Shaping an antibody against a Ferrovibrio redox disulfide domain

The starting design is an antibody Fv set against the hybrid cluster protein-associated redox disulfide domain protein of Ferrovibrio sp. Every structure and every effect on binding here is computed, not measured.

Target sequence: MTIGLDDIVDDVLRRQPATFRTFLDYKMRCIGCPIARFHTIGEACRAHHVEPTAFLAALRAVEADQASD

Starting design: VH: QVQLQQSGAELVKPGASVKLSCKASGYTSTYMVIQWVKQRPGQGLEWIGEIDEDYGKINYNQKFKGKATLTVDTSSSTAYMQLSSLTSEDSAVYYCANQRAKFDYWGQGTTLTVSS VL: DVVMTQTPLSLPVSLGDQASISCRSSQSLLYYDVVTILHWYLQKPGQSPKLLIYKASNRASGVPDRFSGSGSGTDFTLKISRVEAEDLGVYFCSQALQYPLTFGGGTKLEIK

This is the structural model for those sequences.
């Protein structure tokens, strides 16, 4: 279940709540709005001018850290 | 397939309260935001509010604060909407719905008639 | 609140005609320069609304390609290239960019 660019932002946050901090660190302000249910990780990266490879790596690192518990 | 099953039609007197339900069936392990929508004949659709099944967060349309109260029972996958101090203006069909990007699920609607 | 204005209120057509429905929002529905949070629904007689078009131009699953959505910013159009009997009902646009979510007043597509 690897996080990808086509995943919906809200689904990622709910599946892995620890990723919330990663979205904040990258200044992704889409979390508190209805938009989170309608756009993808890729769309969010484009909207906020975030390089998607680095962002995905950061999200996946959080997910991997949680699974090792 | 996910389905939203709403409670049956209600005939109530002015001043009463009613509690409408919306049960998700065919549900996967994913969580849902349940939206509530009012439709009066010839009046179109009005968004009442939504309740987050997972986090419990509620967003109301300001127009319906004090009229509608949204709750959820996560153990039964059932969302509820209580309407208070009923008047004839509350007579309508009420829908529950969930939409996330391309995914779209609506209940069948519950008709509420407020009559003396 | 974002006001959604649909025209026409009623659209009588013959089967096989092209139909065009307009929706205007009181403020831009474009999220940054990337995605437009405008949706179209069809409510057939006696049924719940169902999603037709999401994010201005994307057809929902099972929606025939005779339906197309276009527009950006504040002006949006839904087109049906050849109206069929199953297309009759009321069409609504909606925005989900910000709370409260709001709907247009509806356009009734009917046989003249």
């Amino acid at each position: 279940m690897t996080i990808g660019l086509d995943d919906i932002v809200d689904d990622v946050l709910r599946r892995q709540p620890a990723t919330f901090r990663t979205f904040l660190d990258y200044k992704m302000r889409c979390i508190g709005c209805p938009i989170a249910r309608f756009h993808t990780i890729g769309e969010a990266c484009r909207a906020h001018h975030v390089e998607p490879t680095a962002f995905l790596a950061a999200l996946r690192a959080v997910e991997a850290d949680q699974a090792s518990d | 397939q996910v389905q939203l099953q709403q409670s049956g039609a209600e005939l109530v007197k002015p001043g009463a309260s009613v509690k409408l339900s919306c049960k998700a069936s065919g549900y996967t392990s994913t969580y849902m935001v349940i939206q509530w929508v009012k439709q009066r004949p010839g009046q179109g659709l009005e968004w009442i509010g939504e309740i987050d099944e997972d986090y419990g967060k509620i967003n109301y349309n300001q127009k319906f604060k004090g009229k509608a109260t949204l709750t959820v029972d996560t153990s039964s996958s059932t969302a509820y909407m209580q309407l208070s101090s009923l008047t004839s203006e509350d007579s309508a069909v009420y829908y529950c719905a969930n939409q996330r990007a391309k995914f779209d699920y609506w209940g069948q609607g519950t008709t509420l008639t407020v009559s003396s | 609140d974002v006001v959604m204005t649909q025209t026409p209120l009623s659209l009588p057509v013959s089967l096989g005609d092209q139909a065009s429905i307009s929706c205007r929002s009181s403020q831009s529905l474009l999220y940054y320069d990337v995605v437009t949070i405008l949706h179209w629904y069809l409510q057939k007689p006696g049924q719940s609304p169902k999603l037709l078009i999401y994010k201005a131009s994307n057809r929902a699953s099972g929606v025939p390609d005779r339906f197309s959505g276009s527009g950006s910013g504040t002006d949006f159009t839904l087109k049906i290239s050849r109206v069929e009997a199953e297309d009759l009902g009321v069409y609504f646009c909606s925005q989900a960019l910000q709370y409260p979510l709001t709907f247009g007043g509806g356009t009734k597509l009917e046989i003249k």

Binder residues carry H: for the heavy chain or L: for the light chain, numbered sequentially along each, and target residues have no prefix. The heavy chain forms salt bridges from H:E50 to R37, H:D52 to R14 and H:R100 to D11. The light chain covers P34, I35 and the helix around A47, and both chains meet at F38. Each mutant is built on and compared with the baseline, the best design so far.

How would H:R100Q with L:Y99L change the interaction? It is predicted to weaken it greatly. H:R100 paired with D11 and L:Y99 rested on P34. Glutamine gives up the charge and leucine the aromatic ring, but the mutant cannot be placed reliably, so its contacts offer no explanation.

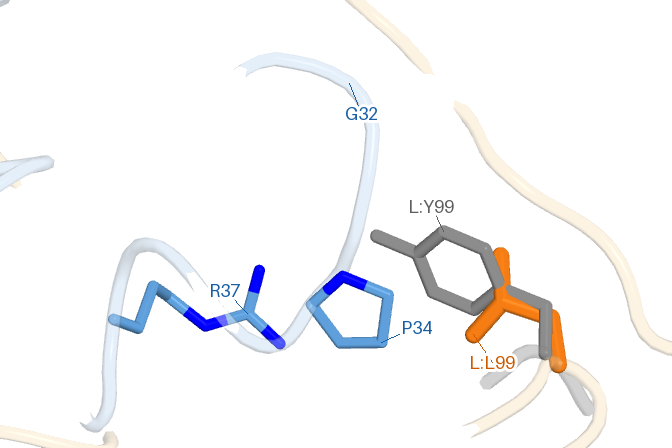
L:Y99L laid onto the earlier pose near G32, P34 and R37, with the old side chain gray, the new one orange and target residues blue. In every panel, a dashed line is a polar contact in that particular model; a bond that most other predictions lack is treated as absent in the text.

Are H:R100H and H:A101N worth making? Not for binding, as no change is expected. Histidine replaces the salt bridge to D11 with a hydrogen bond and touches I8. Asparagine loses alanine's contact with F38 but keeps I8 and the backbone hydrogen bond to R37. Those surviving links may be enough. The baseline stays.

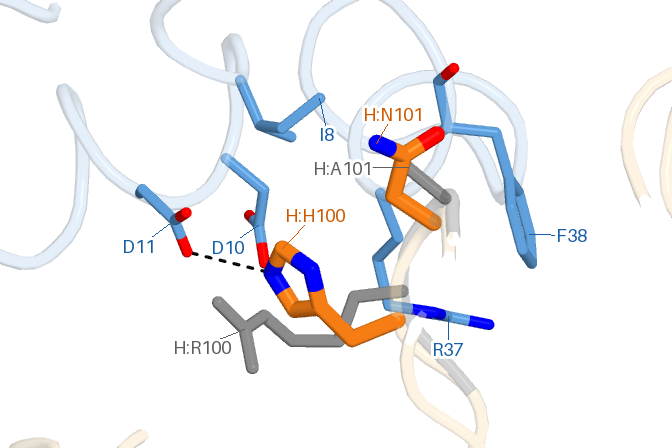
H:R100H and H:A101N with I8, D10, D11, R37 and F38.

Would H:Q99M with L:Y32E disrupt binding? No, the pair is predicted to enhance it, and becomes the baseline. Methionine only grazes R37 and F38, where glutamine lay against F38, and glutamate keeps tyrosine's contact with A47 but drops H48. L:Y54 and L:K55 now press on F38, while L:I37 leaves it and H:V33 leaves R37. The repacking may help, though neither mutation can take the credit alone.

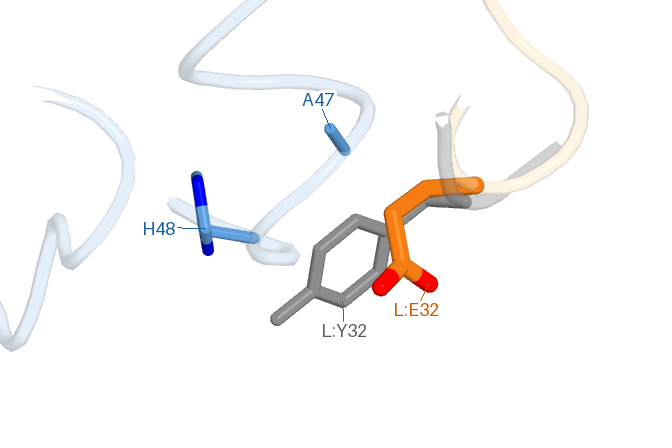
L:Y32E beside A47 and H48.

What does H:Y31R do to predicted affinity? It rises, and the arginine is kept. Old and new side chains both just brush R14, so direct contact explains little. Nearby, H:V33 regains R37, which hints at an indirect benefit.

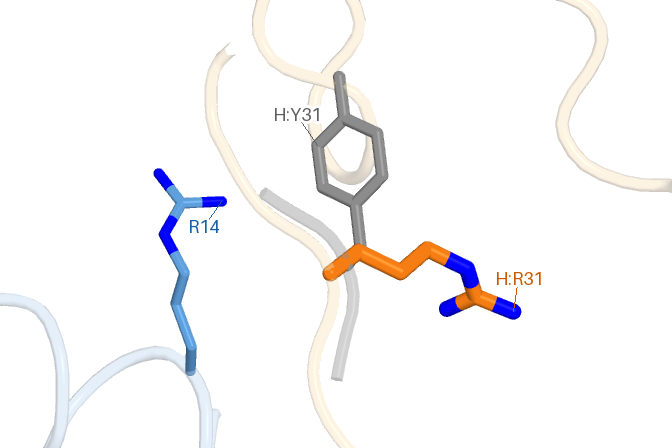
H:Y31R beside R14.

How would H:R100Q with L:A96L affect the interaction? It is expected to become much weaker. Glutamine loses the D11 salt bridge and only skims F38. Leucine touches F38 as alanine did, and L:I37 returns there, but L:Y54 and L:K55 lose their packing and H:A101 its backbone bond to R37. The lost charge, crowding around F38, or both could be responsible.

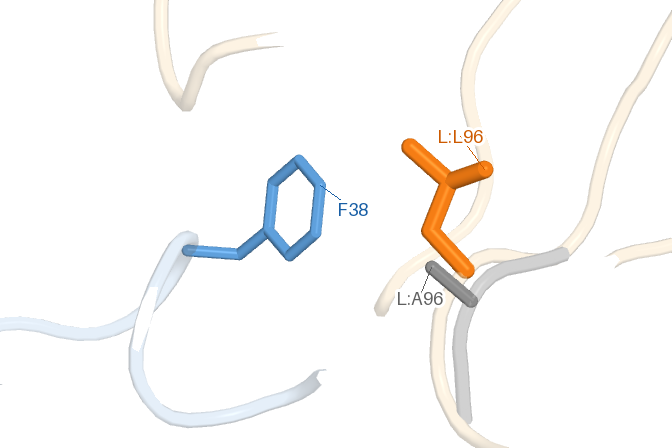
L:A96L beside F38.

Is it worth trying H:M32H with L:Y54V? Probably, yes: a gain in binding is predicted, and both carry forward. H:32 hardly reaches R14 before or after, and valine gives up most of the framework tyrosine's contact with F38. The gain may lie elsewhere. H:R100 adds a salt bridge to D10, despite nearing the like-charged R14, and H:K102 hydrogen bonds to the backbone of D6.

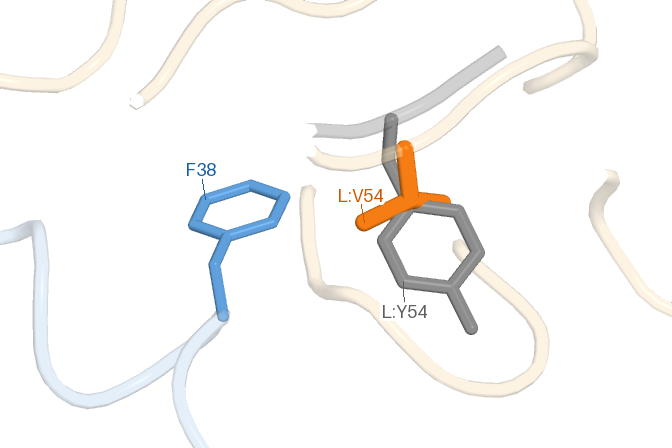
L:Y54V beside F38.

Would H:R31D with L:Y99D disrupt binding? Yes, severely, according to the prediction. H:R31 by now lies against P17, a contact aspartate loses, and aspartate at L:99 scarcely reaches P34. Short, charged side chains seem poor partners for these nonpolar proline rings.

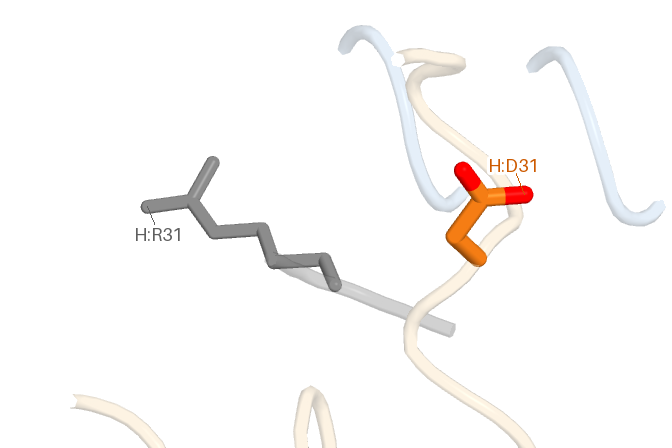
H:R31D with the old binder laid onto the new pose, and no target residue close enough to draw.

How does predicted affinity respond to L:V34H? It falls. Valine fits against E43, R46 and A47, while histidine keeps only R46 and A47. A compact, branched side chain probably suits this helix face better than a polar ring.

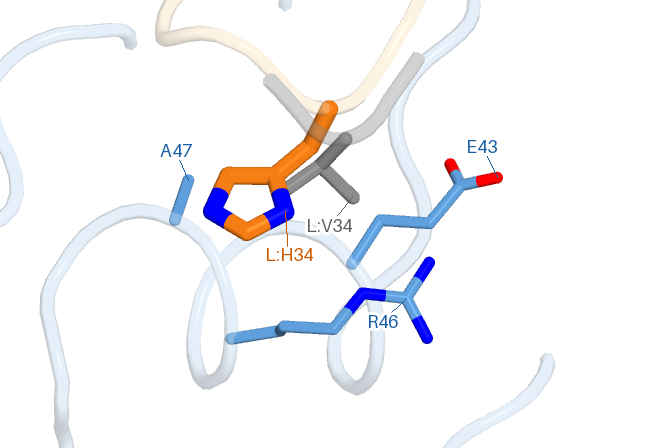
L:V34H with E43, R46 and A47.

How would H:M99Q with H:K102Y change the interaction? It would weaken it sharply in the model. The restored glutamine lies against F38 again, but tyrosine loses lysine's bond to D6 and its contact with I8. H:A101 also comes off F38, L:K55 loses packing on E43, and L:L97 leaves I35. A flexible, positive lysine plausibly suits this acidic stretch, although undoing H:Q99M may cost something too.

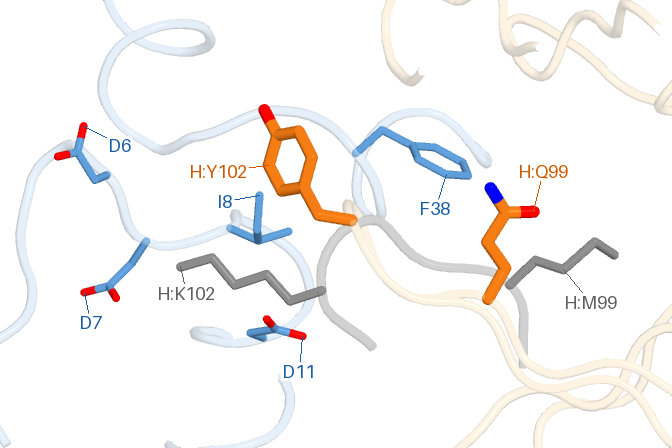
H:K102Y and H:M99Q with D6, D7, I8, D11 and F38.

Would H:R31E with L:Y31L be worthwhile? Probably not, since binding is predicted to fall steeply. Glutamate loses arginine's contact with P17. L:Y31 touched C30, I35, H39 and A47 and hydrogen bonded to H48, whereas leucine, shorter and without a hydroxyl, holds only I35 and H39. Either loss could matter.

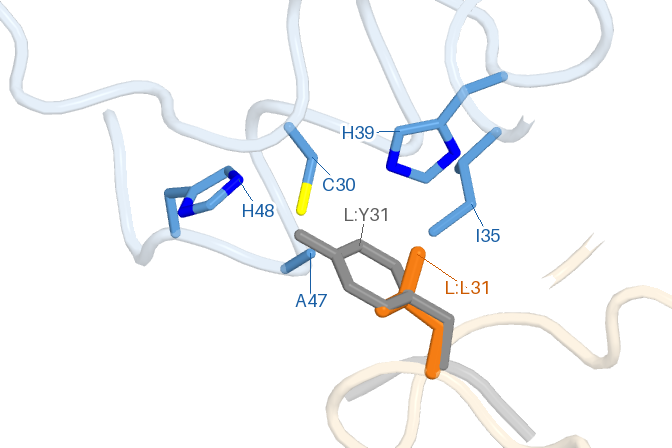
L:Y31L with C30, I35, H39, A47 and H48.

Would L:Y99K with L:L101A disturb binding? Yes, a large loss is predicted. Tyrosine and leucine both covered P34, and neither replacement makes a lasting target contact. H:K102 also slips off I8, and L:A96 off F38. This again suggests that P34 needs nonpolar cover.

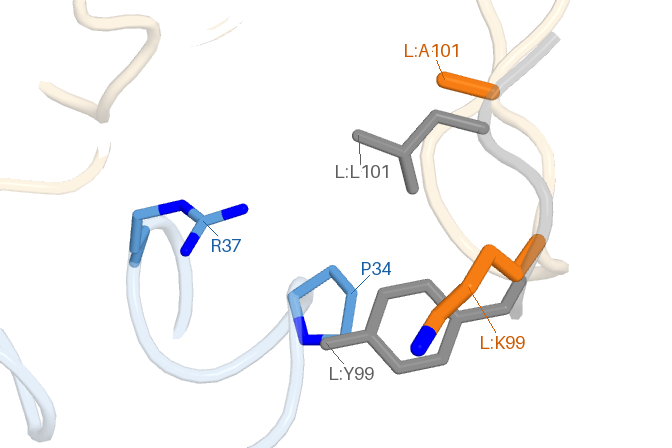
L:Y99K and L:L101A near P34 and R37.

What happens to predicted affinity with H:K102A and L:V34N? It drops a long way. Alanine loses lysine's hold on D6 and I8, and asparagine keeps A47 but loses valine's contacts with E43 and R46. The bridge from H:R100 to D10 goes too, as does L:L97's contact with I35. Both positions again appear to prefer their original residues.

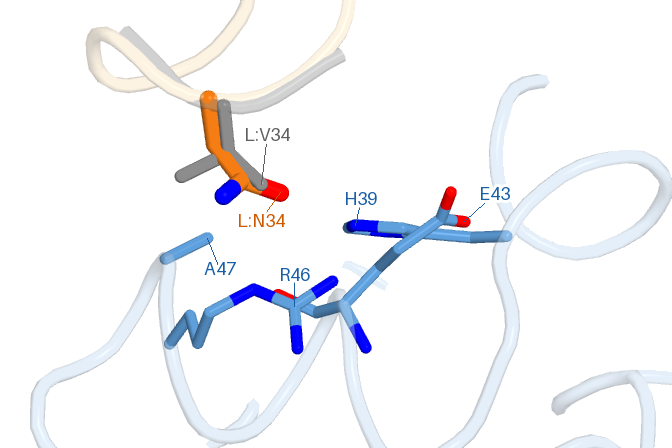
L:V34N with H39, E43, R46 and A47.

How would H:Q35Y with H:E50Q alter the interaction? It is predicted to weaken it greatly. Tyrosine hydrogen bonds to R37, which H:Q35 hardly reached, and so does the backbone of H:M99. But neutralizing H:E50 removes its salt bridge to R37, while H:R100 loses D10 and H:A101 loses F38. Hydrogen bonds seem not to make up for the charge pair, though tyrosine's bulk may also interfere.

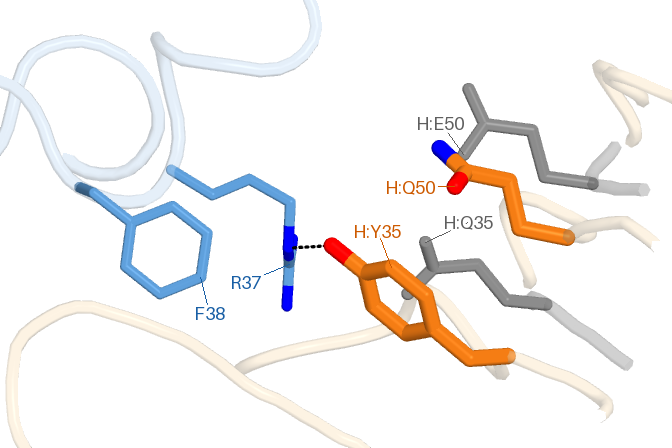
H:Q35Y and H:E50Q with R37 and F38.

Are H:V33L and H:D54L worth making? Probably, yes: binding is predicted to improve, making this the baseline. H:L33 stays against R37 as valine did. H:L54 trades aspartate's salt bridge with R14 for packing across L13, R14 and P17, a patch with enough hydrocarbon to plausibly favor leucine. H:R31 gains a backbone hydrogen bond to R14, H:D52 bridges to R37 and H:Y55 reaches G32, though L:Y31 leaves C30.

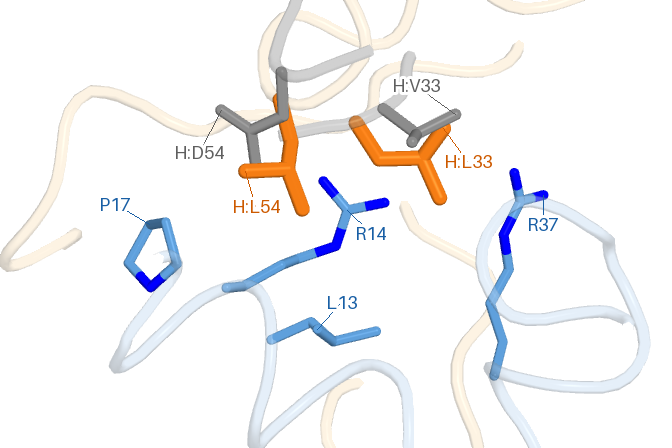
H:D54L and H:V33L with L13, R14, P17 and R37.

Would H:S29F with L:V54Y disrupt binding? No, predicted binding looks undisturbed, and the baseline stays. Neither residue at H:29 engages the target. The restored tyrosine rests on F38, which valine only grazed, and H:Y55 gains packing on I31. Losing the bonds from H:K102 to D6 and L:Y99 to R37, plus L:A96's contact with F38, may offset that.

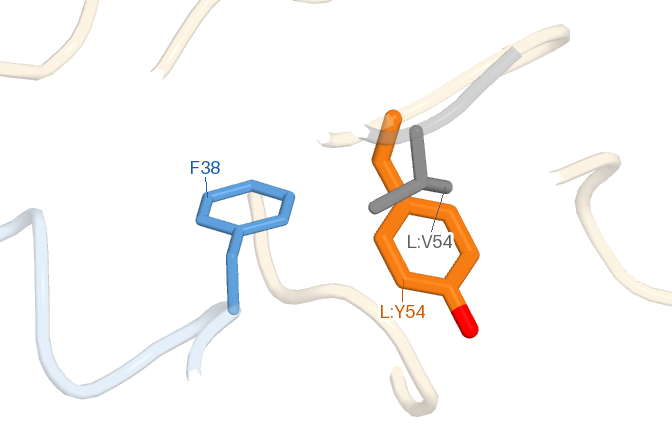
L:V54Y beside F38.

The best design overall carries H:Y31R, H:M32H, H:V33L, H:D54L, H:Q99M, L:Y32E and L:Y54V. It is predicted to bind far better than the start, with a confidently modelled interface.

Final design: VH: QVQLQQSGAELVKPGASVKLSCKASGYTSTRHLIQWVKQRPGQGLEWIGEIDELYGKINYNQKFKGKATLTVDTSSSTAYMQLSSLTSEDSAVYYCANMRAKFDYWGQGTTLTVSS VL: DVVMTQTPLSLPVSLGDQASISCRSSQSLLYEDVVTILHWYLQKPGQSPKLLIVKASNRASGVPDRFSGSGSGTDFTLKISRVEAEDLGVYFCSQALQYPLTFGGGTKLEIK

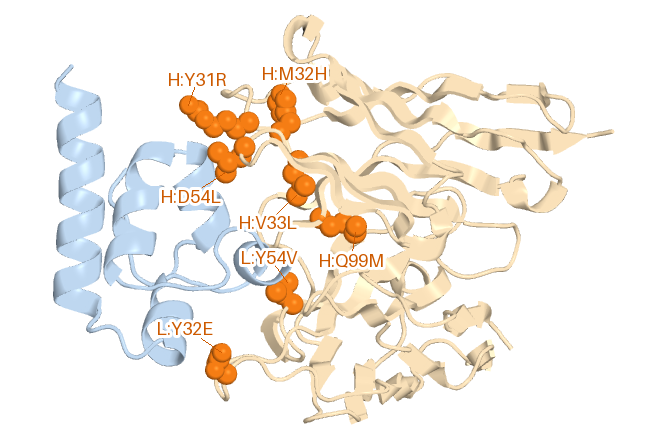
The final complex, with the target pale blue, the binder pale orange and side chains that differ from the start as orange spheres.

The predictions favor matched charges around a nonpolar center, though most evidence comes from paired mutations. R37 and R14 take acids at H:50 and H:52. The acidic stretch from D6 to D11 suits lysine at H:102 and arginine at H:100, where histidine also appears tolerable. Arginine is favored at H:31, and leucine at H:54 over L13 and P17. F38 sits against alanines at H:101 and L:96, with L:K55 also pairing with E43. P34 wants tyrosine at L:99 and leucine at L:101, while the surface from I35 to A47 favors tyrosine at L:31 and valine at L:34.

The predictions argue against acids at H:31, glutamine at H:100 or H:50, polar replacements at L:34, giving up H:K102, and stripping the cover from P34.